# Tuning a minibinder for a Bacillales cysteine desulfurase

A surface rich in charged side chains and exposed loop backbone is hard to bind, because water already satisfies its polar groups. A binder must replace the interactions it displaces while covering what nonpolar surface it can find. The target here, a cysteine desulfurase from Bacillales, posed that problem to a 76-residue minibinder. Binding was never measured; all structures and outcomes below were computed.

Target sequence: MYYLDYSATTPLSPLCLDVYQKTAQLAFANSNSLHTFGLEARAILEQARTKFASLLRLTEEELYFTGSGSESNFLAIVSLAFAYRNKGQHLVSTKTEHPSVLEALHYLEKHGYEITYVPVTEEGNVTVEALRASLRPDTVLASIAVASSEIGTVQDIAHLSNVLRSRGILFHSDCVQALGKIEIDFSLLDAASFSAHKLYAPKGTGAVYLSKRLHWRGFYEQARHESGFRPGTVDTPAVAAFASAVEHALSIRKTRMAELAELRDTIIRQLTATGHFQLVGSKKERLPFHIGMLVKGWSGQQFMLECDRAGFAIATGSACQAGQTSPPLSLLALGLTNEQADRYVRVTLGEPTTEDEVGMFIEHCTKIVCR

Starting binder: MSEHEEKRRRLLKMSLKIQIKKVIKSARKVISILEELKKEGIDEVDVKRLIENLKYRITQLKYDLEDLKEIIEALE

The predicted pose of the binder on its target:
Amino acid sequence: MYYLDYSATTPLSPLCLDVYQKTAQLAFANSNSLHTFGLEARAILEQARTKFASLLRLTEEELYFTGSGSESNFLAIVSLAFAYRNKGQHLVSTKTEHPSVLEALHYLEKHGYEITYVPVTEEGNVTVEALRASLRPDTVLASIAVASSEIGTVQDIAHLSNVLRSRGILFHSDCVQALGKIEIDFSLLDAASFSAHKLYAPKGTGAVYLSKRLHWRGFYEQARHESGFRPGTVDTPAVAAFASAVEHALSIRKTRMAELAELRDTIIRQLTATGHFQLVGSKKERLPFHIGMLVKGWSGQQFMLECDRAGFAIATGSACQAGQTSPPLSLLALGLTNEQADRYVRVTLGEPTTEDEVGMFIEHCTKIVCR
Amino acid sequence: MSEHEEKRRRLLKMSLKIQIKKVIKSARKVISILEELKKEGIDEVDVKRLIENLKYRITQLKYDLEDLKEIIEALE
């Protein structure tokens, strides 16, 4: 029983479980209440915020906690678009973004904004040339993820930031897959979105970085939590666990991600050598734990089910809803046909992944495609 | 002074420091919009959009000031 779908979600770590358990009885109260229980919750929440910010070389004023990575994307994008409406109503993004980013953009379209989707290369990268060609004098915000969960390609944030900043355009980036996995210089971004359940922390918790130099306008007119950014009592124990997860992830990042990249490259090399697998996305500019491939002669769903039968949990690239099959937008954005996209599988490694389970997985995959 | 009272006052003083920072931050955001509104040559559409943002920021500053007042009163 081997889990290889870490891009979708992660198990709660023993560290995060311990932190959550210890703080849950002490920090259960509404952090806005002035009685002693509320004051205790506020102290723990603000300590976690300070720790989280310090780990990222940010200030506590720049972090806002939310209920998920999806909520983080929506609130960050919409709050900035609203605040800078006087400078224009044009945004740029890509078709390789998480559905929550696309949903925020569709919401803005219904409210009089125009969206241009920057084309990506066959490897999933946004080039500086394509970005420049997509910008307008009324462009106020770009939303481009550091890395795609679907295809694993990592963007060149520094060069994209230079282009955007030179024109006074705000840069939001979905960092859900990238946080704790690759190095990120947040000084290159104006805003970022994070999710706890991708870092072995509790589900239902997210965070947003907003540079202290920015205006933002909350989506909720009367919200009082998180400086008006988000309503509702904050889940302080979950936030404390998330901060500890970030600390752990950063402490092991250089060593553990290098080890996973070696395992990733072994999978890619041995499976492509069979002649039955083709890598999708960038080989060089790729998340250290991510393998996306087309399987010759198999639908992605058939292959995934055969892997599950053998005890390996992997993902397909399917965006199917309500019994209809449609290819994921991110795969089509790379230029794949519908038939090619149907053969897509995604294998993602995690902190617990071992060399032995990778060896068994490769052996299994080789066995079934060579029969 | 009981351990409870000592702990309560320590937590209130921590909350006071946090709340002062929030008030200063909210006030600076209000001031920033006011500076934009006083610029000459600003058109009517931009004024309307800035006023919408200003109303939101005034509401948030009001909340932050109310919370500050409550913390100060609790320290009496």
């Amino acid at each position: 029983m081997y889990y290889l779908d870490y891009s979708a979600t992660t198990p709660l770590s023993p560290l995060c479980l311990d932190v959550y358990q210890k703080t849950a009885q002490l920090a259960f109260a509404n952090s806005n209440s002035l009685h002693t229980f509320g004051l205790e919750a506020r102290a723990i929440l603000e300590q976690a915020r300070t720790k989280f910010a310090s780990l990222l070389r940010l200030t506590e004023e720049e972090l806002y906690f939310t209920g998920s990575g999806s909520e983080s994307n929506f609130l960050a994008i919409v709050s900035l678009a609203f605040a800078y409406r006087n400078k224009g109503q044009h945004l740029v993004s890509t078709k390789t973004e998480h559905p929550s980013v696309l949903e925020a953009l569709h919401y803005l379209e219904k409210h009089g904004y125009e969206i241009t989707y920057v084309p990506v290369t066959e490897e999933g990268n946004v080039t500086v040339e394509a970005l420049r060609a997509s910008l307008r004098p009324d462009t106020v915000l770009a939303s481009i993820a550091v890395a795609s969960s679907e295809i694993g390609t990592v963007q060149d944030i520094a060069h994209l930031s230079n282009v955007l900043r030179s024109r006074g355009i705000l840069f939001h980036s979905d960092c859900v897959q990238a946080l704790g996995k690759i190095e990120i210089d947040f000084s290159l971004l104006d805003a970022a979105s994070f999710s706890a359940h991708k870092l072995y922390a509790p589900k239902g918790t997210g965070a947003v970085y907003l540079s202290k130099r920015l205006h933002w306008r909350g989506f909720y007119e009367q919200a009082r939590h998180e400086s008006g950014f988000r309503p509702g009592t904050v889940d302080t124990p979950a936030v404390a666990a998330f901060a500890s997860a970030v600390e752990h992830a950063l402490s092991i990042r250089k060593t553990r991600m290098a080890e996973l990249a070696e395992l990733r490259d072994t999978i890619i090399r041995q499976l492509t050598a069979t002649g039955h697998f083709q890598l999708v996305g960038s080989k060089k500019e790729r998340l250290p734990f991510h393998i996306g491939m087309l399987v010759k002669g198999w639908s992605g769903q058939q292959f995934m089910l055969e892997c599950d039968r053998a005890g390996f949990a992997i993902a397909t690239g399917s965006a199917c809803q309500a019994g209809q099959t449609s290819p994921p937008l991110s795969l089509l954005a790379l230029g794949l046909t519908n038939e090619q996209a149907d053969r897509y599988v995604r294998v993602t490694l995690g902190e617990p992944t071992t060399e032995d389970e990778v060896g068994m997985f490769i052996e299994h995959c080789t066995k079934i495609v060579c029969r | 002074m009981s351990e409870h009272e000592e702990k309560r006052r320590r937590l209130l003083k921590m909350s006071l420091k946090i709340q002062i920072k929030k008030v200063i931050k909210s006030a600076r955001k209000v001031i920033s919009i006011l500076e934009e509104l006083k610029k000459e040559g600003i058109d009517e559409v931009d004024v309307k959009r800035l006023i919408e943002n200003l109303k939101y920021r005034i509401t948030q500053l009001k909340y932050d000031l109310e919370d500050l007042k409550e913390i100060i009163e609790a320290l009496e």

The binder's first helix ran from the target helix bearing Leu39, Arg42 and Glu46 toward target Glu61 and His215. Its second helix followed the target loop from Trp216 to Gly228. Every trial combined mutations, so each outcome belongs to the whole set.

## Trial 1: Ile18→Phe and Tyr56→Phe

Binder Ile18 rested against target Glu46. On the second helix, binder Tyr56 covered target Trp216, Arg217 and Gly218 and hydrogen-bonded to the backbone of Gly218 and Gly228. Both became phenylalanine.

The pair outperformed the start in silico and became the running best. Phe18 reached target Arg42 as well as Glu46, while Phe56 kept the loop contacts without the hydrogen bonds. Binder Gln60 now bonded to the Gly228 backbone. The tyrosine hydroxyl may not have repaid the cost of leaving water.

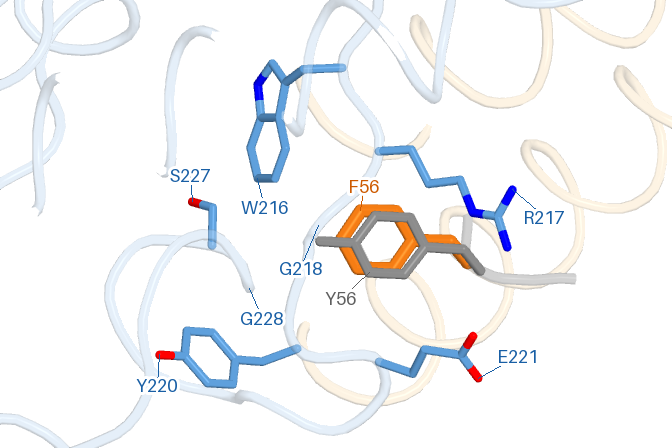
Binder Tyr56→Phe beside target Trp216, Arg217, Gly218 and Gly228, with the old side chain gray, the new one orange and target residues blue. The close-ups each come from a single predicted structure, whose polar contacts are dashed; the text follows the consensus of the predictions, so the two can differ.

## Trial 2: Met14→Gln and Lys25→Ala

On the binder's first helix, Met14 touched target Ala43, and Lys25 hydrogen-bonded to target Tyr64 and the backbone of Glu61.

These mutations were expected to enhance affinity and were kept. Gln14 only grazed Ala43, and Ala25 lay against Glu61. Binder Arg28 gained a salt bridge to Glu61, so shortening the lysine perhaps let a neighbor use that charge.

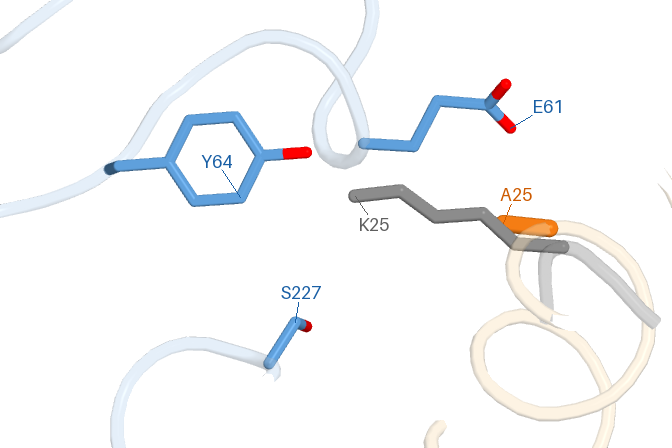
Binder Lys25→Ala near target Glu61 and Tyr64.

## Trial 3: Ile33→His and Phe56→Leu

Binder Ile33 leaned on target His215, while binder Phe56 spanned target Trp216 through Gly218.

The variant underperformed the running best by a wide margin in silico and was dropped. His33 hardly reached His215, and Leu56 retained only Arg217. Leucine is hydrophobic but lacks a broad, flat face, which probably left the loop poorly covered.

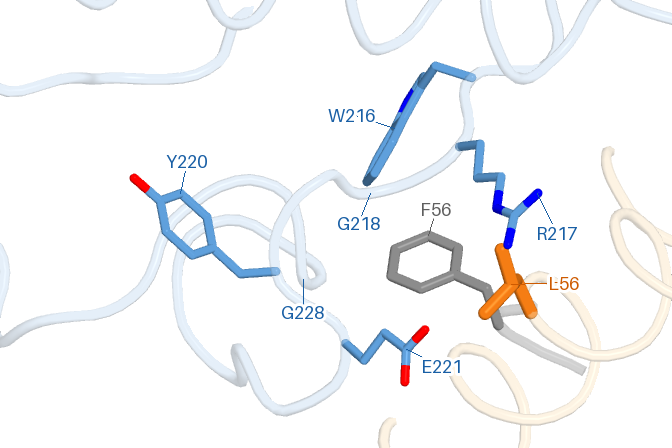
Binder Phe56→Leu beside target Trp216, Arg217 and Gly218.

## Trial 4: Asn53→His, Phe56→Ser and Tyr63→Glu

All three sites lay on the binder's second helix. Asn53 hydrogen-bonded to the backbone of target Ala83, Phe56 covered the loop, and Tyr63 bonded to target Gln222 while resting on Arg224.

This set was predicted to be very harmful and was not kept. His53 shifted toward target His215, and Glu63 formed a salt bridge with Arg224, but Ser56 made no lasting contact. The new polar interactions apparently could not make up for the missing rings.

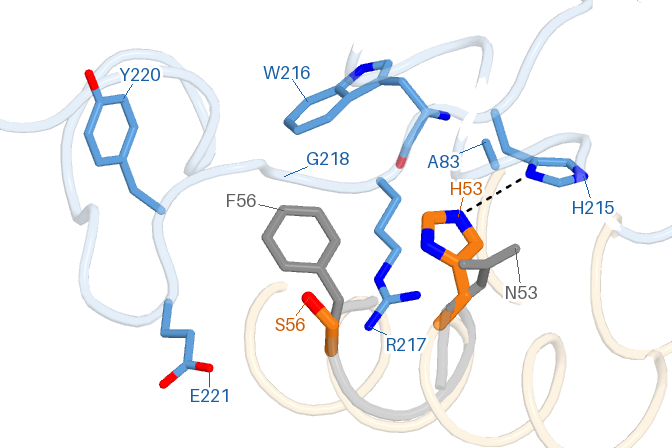
Binder Asn53→His and Phe56→Ser near target Ala83 and His215 through Gly218.

## Trial 5: Leu12→Tyr, Ser15→Glu and Phe56→Tyr

Binder Leu12 sat against target Leu39, and binder Ser15 skimmed Leu39 and Arg42. Phe56 still lay across the target loop.

A large reduction in affinity was predicted, so the running best stood. Tyr12 and Tyr56 hydrogen-bonded to the backbone of target Leu34 and Gly218, respectively, and Glu15 paired with Arg42. However, binder Gln19 lost its bond to Arg42, and binder Lys21 lost its salt bridge to target Glu60. The additions may have unsettled the first helix.

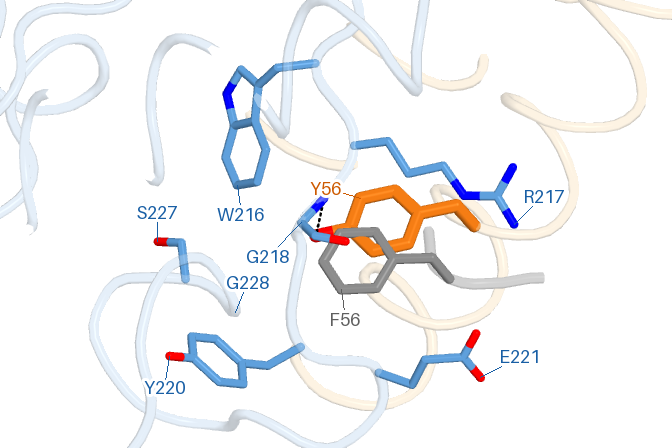
Binder Phe56→Tyr with target Trp216, Arg217 and Gly218.

## Trial 6: Gln19→Tyr and Ile71→Leu

Binder Gln19 hydrogen-bonded to target Arg42, whereas binder Ile71 only brushed target Leu34 and Arg42.

The pair underperformed in silico and was set aside. Tyr19 settled against Leu34 without the Arg42 bond, and Leu71 remained peripheral. Lost polar contacts, including the bridge from binder Arg28 to target Glu61, may have outweighed the added packing.

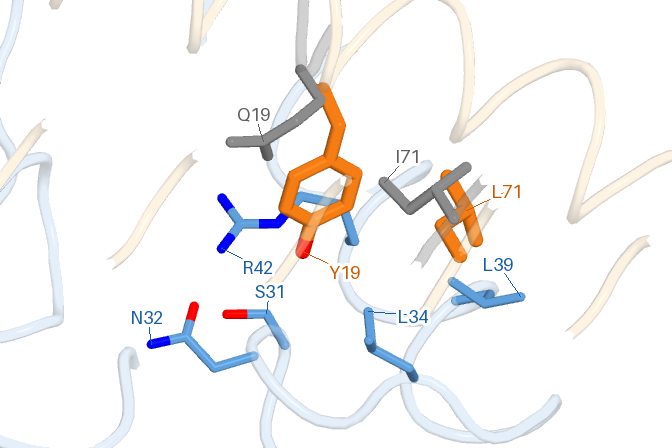
Binder Gln19→Tyr and Ile71→Leu near target Leu34, Leu39 and Arg42.

## Trial 7: Lys22→Tyr, Lys29→Arg and Asn53→Val

Binder Lys22 touched target Ser227 and sat near the similarly charged Arg42. Binder Lys29 lay along target His215 and Trp216, bonding to the Leu214 backbone. Binder Asn53 contacted target Ala83 and Arg217.

Together the mutations were predicted to be helpful, and all were carried forward. Tyr22 hydrogen-bonded to target Glu46 and Arg49. Arg29 kept the His215 and Trp216 contacts while bonding to target Tyr64 and the Glu61 backbone. Val53 held its predecessor's neighbors without a hydrogen bond. Relief of charge repulsion and arginine's longer reach plausibly both contributed.

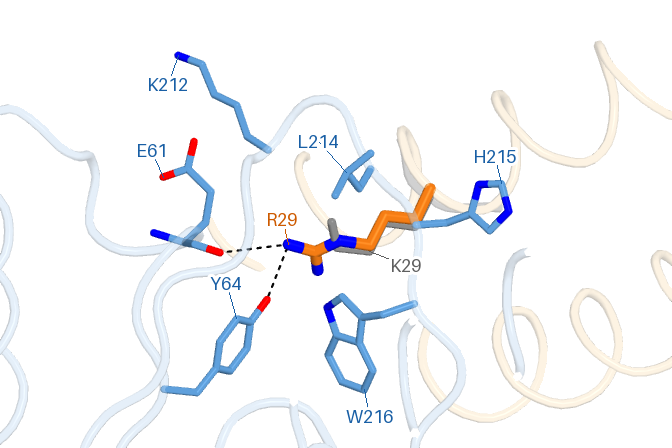
Binder Lys29→Arg among target Glu61, Tyr64, His215 and Trp216.

## Trial 8: Arg8→Gln and Tyr63→Phe

Binder Arg8 made glancing contact with target Thr36 and Leu39. Binder Tyr63 bonded to target Gln222 and rested on Arg224.

The pair was predicted to be harmless but offered no clear gain, and the running best stayed. Gln8 remained marginal, while Phe63 touched Gln222 and Arg224 without a hydrogen bond, suggesting that the hydroxyl was dispensable.

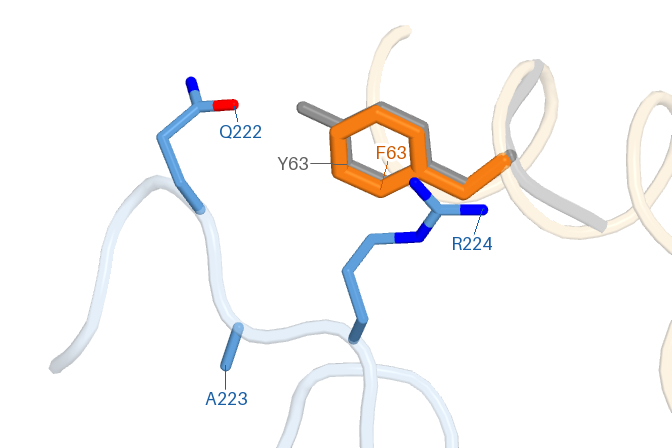
Binder Tyr63→Phe beside target Gln222, Ala223 and Arg224.

## Trial 9: Arg29→Glu and Ile33→Thr

Binder Arg29 linked target Glu61 and Tyr64 with His215 and Trp216. One helical turn away, binder Ile33 also met His215.

These mutations were expected to reduce affinity sharply and were discarded. Glu29 had no stable partner, Thr33 scarcely met His215, and binder Ser32 lost its bond to that histidine. Glutamate cannot donate hydrogen bonds as arginine does, and Glu61 may also have repelled it.

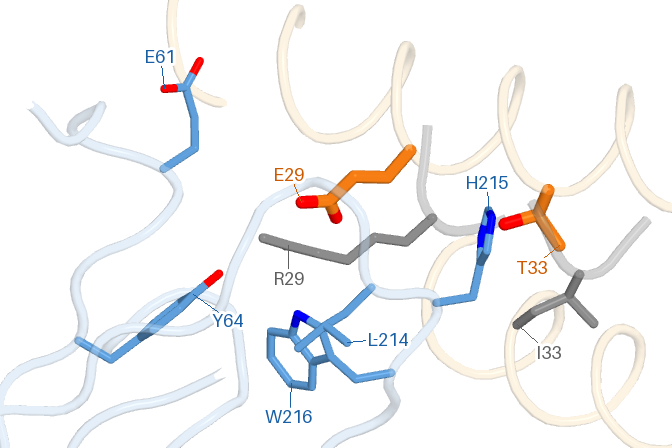
Binder Arg29→Glu and Ile33→Thr near target Glu61, Tyr64 and His215.

## Trial 10: Tyr22→Asp and Phe56→Tyr

Binder Tyr22 bonded to target Glu46 and Arg49 and touched Glu61, while binder Phe56 covered target Trp216 through Gly218.

In silico, the variant fell far below the running best, which was retained. Asp22 gave up the tyrosine's contacts for a salt bridge with target Arg42, and Tyr56 regained its original backbone bonds. A short carboxylate probably suited the nearby glutamates poorly, although the hydroxyl at position 56 may have shared the blame.

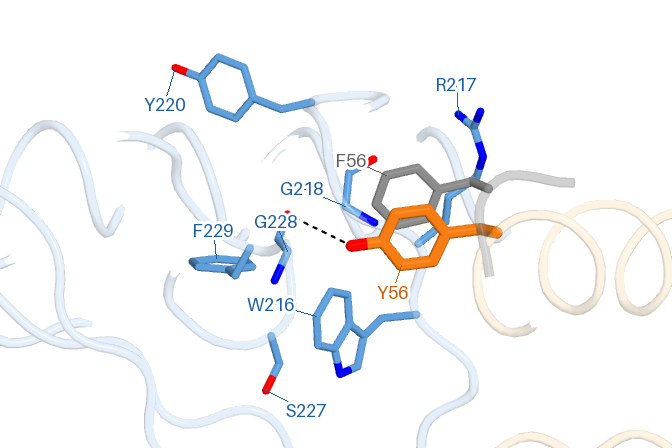
Binder Phe56→Tyr alongside target Trp216, Gly218 and Gly228.

## Trial 11: Leu11→Tyr, Gln60→Leu and Tyr63→Trp

Binder Leu11 nestled against target Leu39 and Glu40. On the second helix, Gln60 bonded to the backbone of target Ser227, and Tyr63 engaged target Gln222 and Arg224.

Predicted affinity dropped steeply, and none of the mutations was kept. Tyr11 additionally reached target Ala43, while Leu60 and Trp63 kept their neighbors but lost their hydrogen bonds. Binder Arg29 came away from target His215 and Trp216, so the added bulk may have shifted the binder's seating.

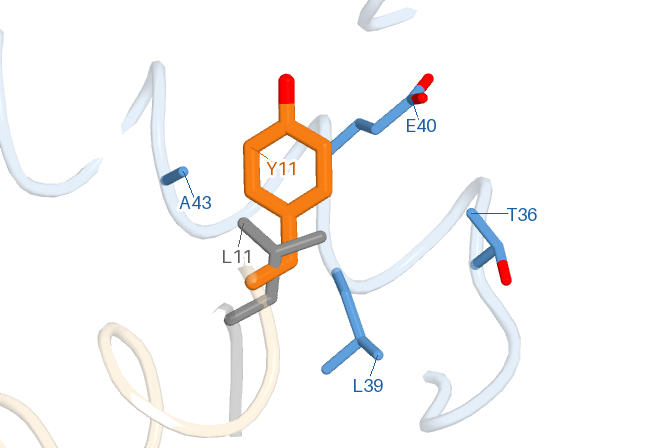
Binder Leu11→Tyr near target Leu39, Glu40 and Ala43.

## Trial 12: Ser15→His, Phe56→Trp and Arg57→Gln

Binder Ser15 lay just within reach of target Leu39 and Arg42. Binder Phe56 covered the loop, and its neighbor Arg57 bonded to the backbone of target Trp216.

This combination outperformed the running best in silico and replaced it. His15 made fuller contact with Leu39 and Arg42. Trp56 preserved the loop coverage and added a bond to the backbone of target Tyr220, while Gln57 only grazed Trp216. The indole likely offered both a broad face and a well-placed hydrogen-bond donor.

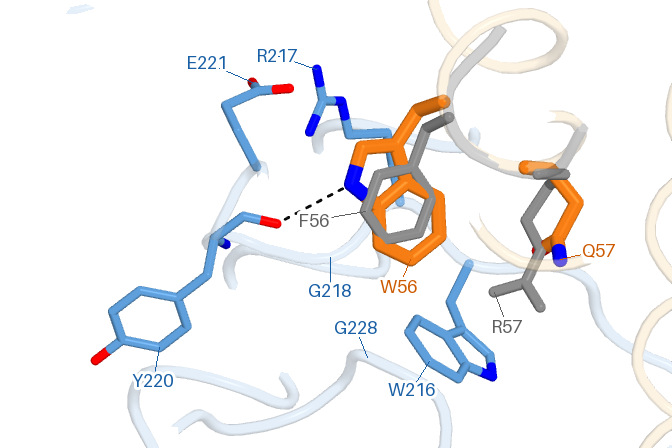
Binder Phe56→Trp and Arg57→Gln beside target Trp216, Arg217, Gly218 and Tyr220.

## Trial 13: Lys7→Tyr and Phe18→Asn

Binder Lys7 formed a salt bridge with target Glu40, and binder Phe18 touched target Glu46 and Glu60.

Expected affinity was about unchanged, so the pair was not adopted. Tyr7 hydrogen-bonded to Glu40 and reached target Thr36, while Asn18 kept only Glu46. Either both positions were tolerant or opposing effects cancelled.

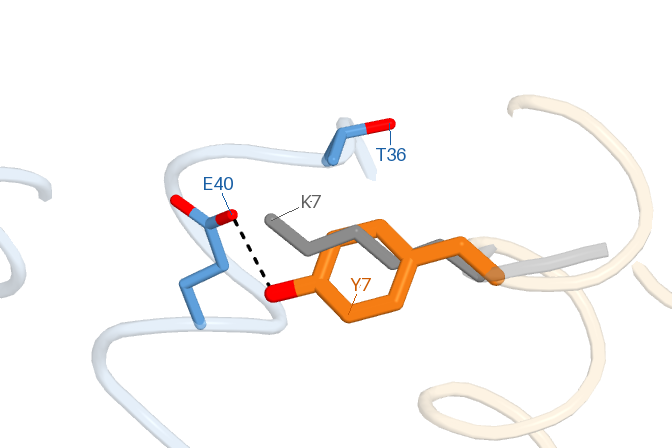
Binder Lys7→Tyr with target Thr36 and Glu40.

## What this target wants from a binder

The overall best design came from trial 12 and also carried the mutations of trials 1, 2 and 7, with tryptophan superseding phenylalanine at position 56. It far outperformed the start in silico, and its interface was predicted with confidence.

Final binder: MSEHEEKRRRLLKQHLKFQIKYVIASARRVISILEELKKEGIDEVDVKRLIEVLKWQITQLKYDLEDLKEIIEALE

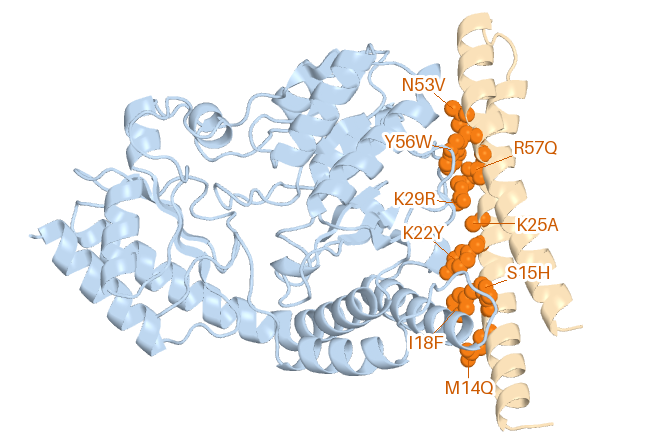
The final complex, with the target pale blue, the binder pale orange and side chains that differ from the start as orange spheres.

Although no mutation was tested alone, the predictions favored tryptophan or phenylalanine at binder position 56, across target Trp216 through Gly218. On the first helix, they favored tyrosine at 22 near target Glu46, arginine at 29 reaching target Tyr64, and isoleucine at 33 against target His215. Histidine at 15, alanine at 25 and valine at 53 accompanied predicted gains, while binder positions 7, 8 and 18 appeared more forgiving.

The predictions argued against sets placing leucine, serine or tyrosine at 56, acids at 22 or 29, polar residues at 33, or extra bulk at 11 and 12. New salt bridges did not rescue variants that gave up established contacts. The favored designs covered the target's loop with a broad ring and added polar interactions around that fit.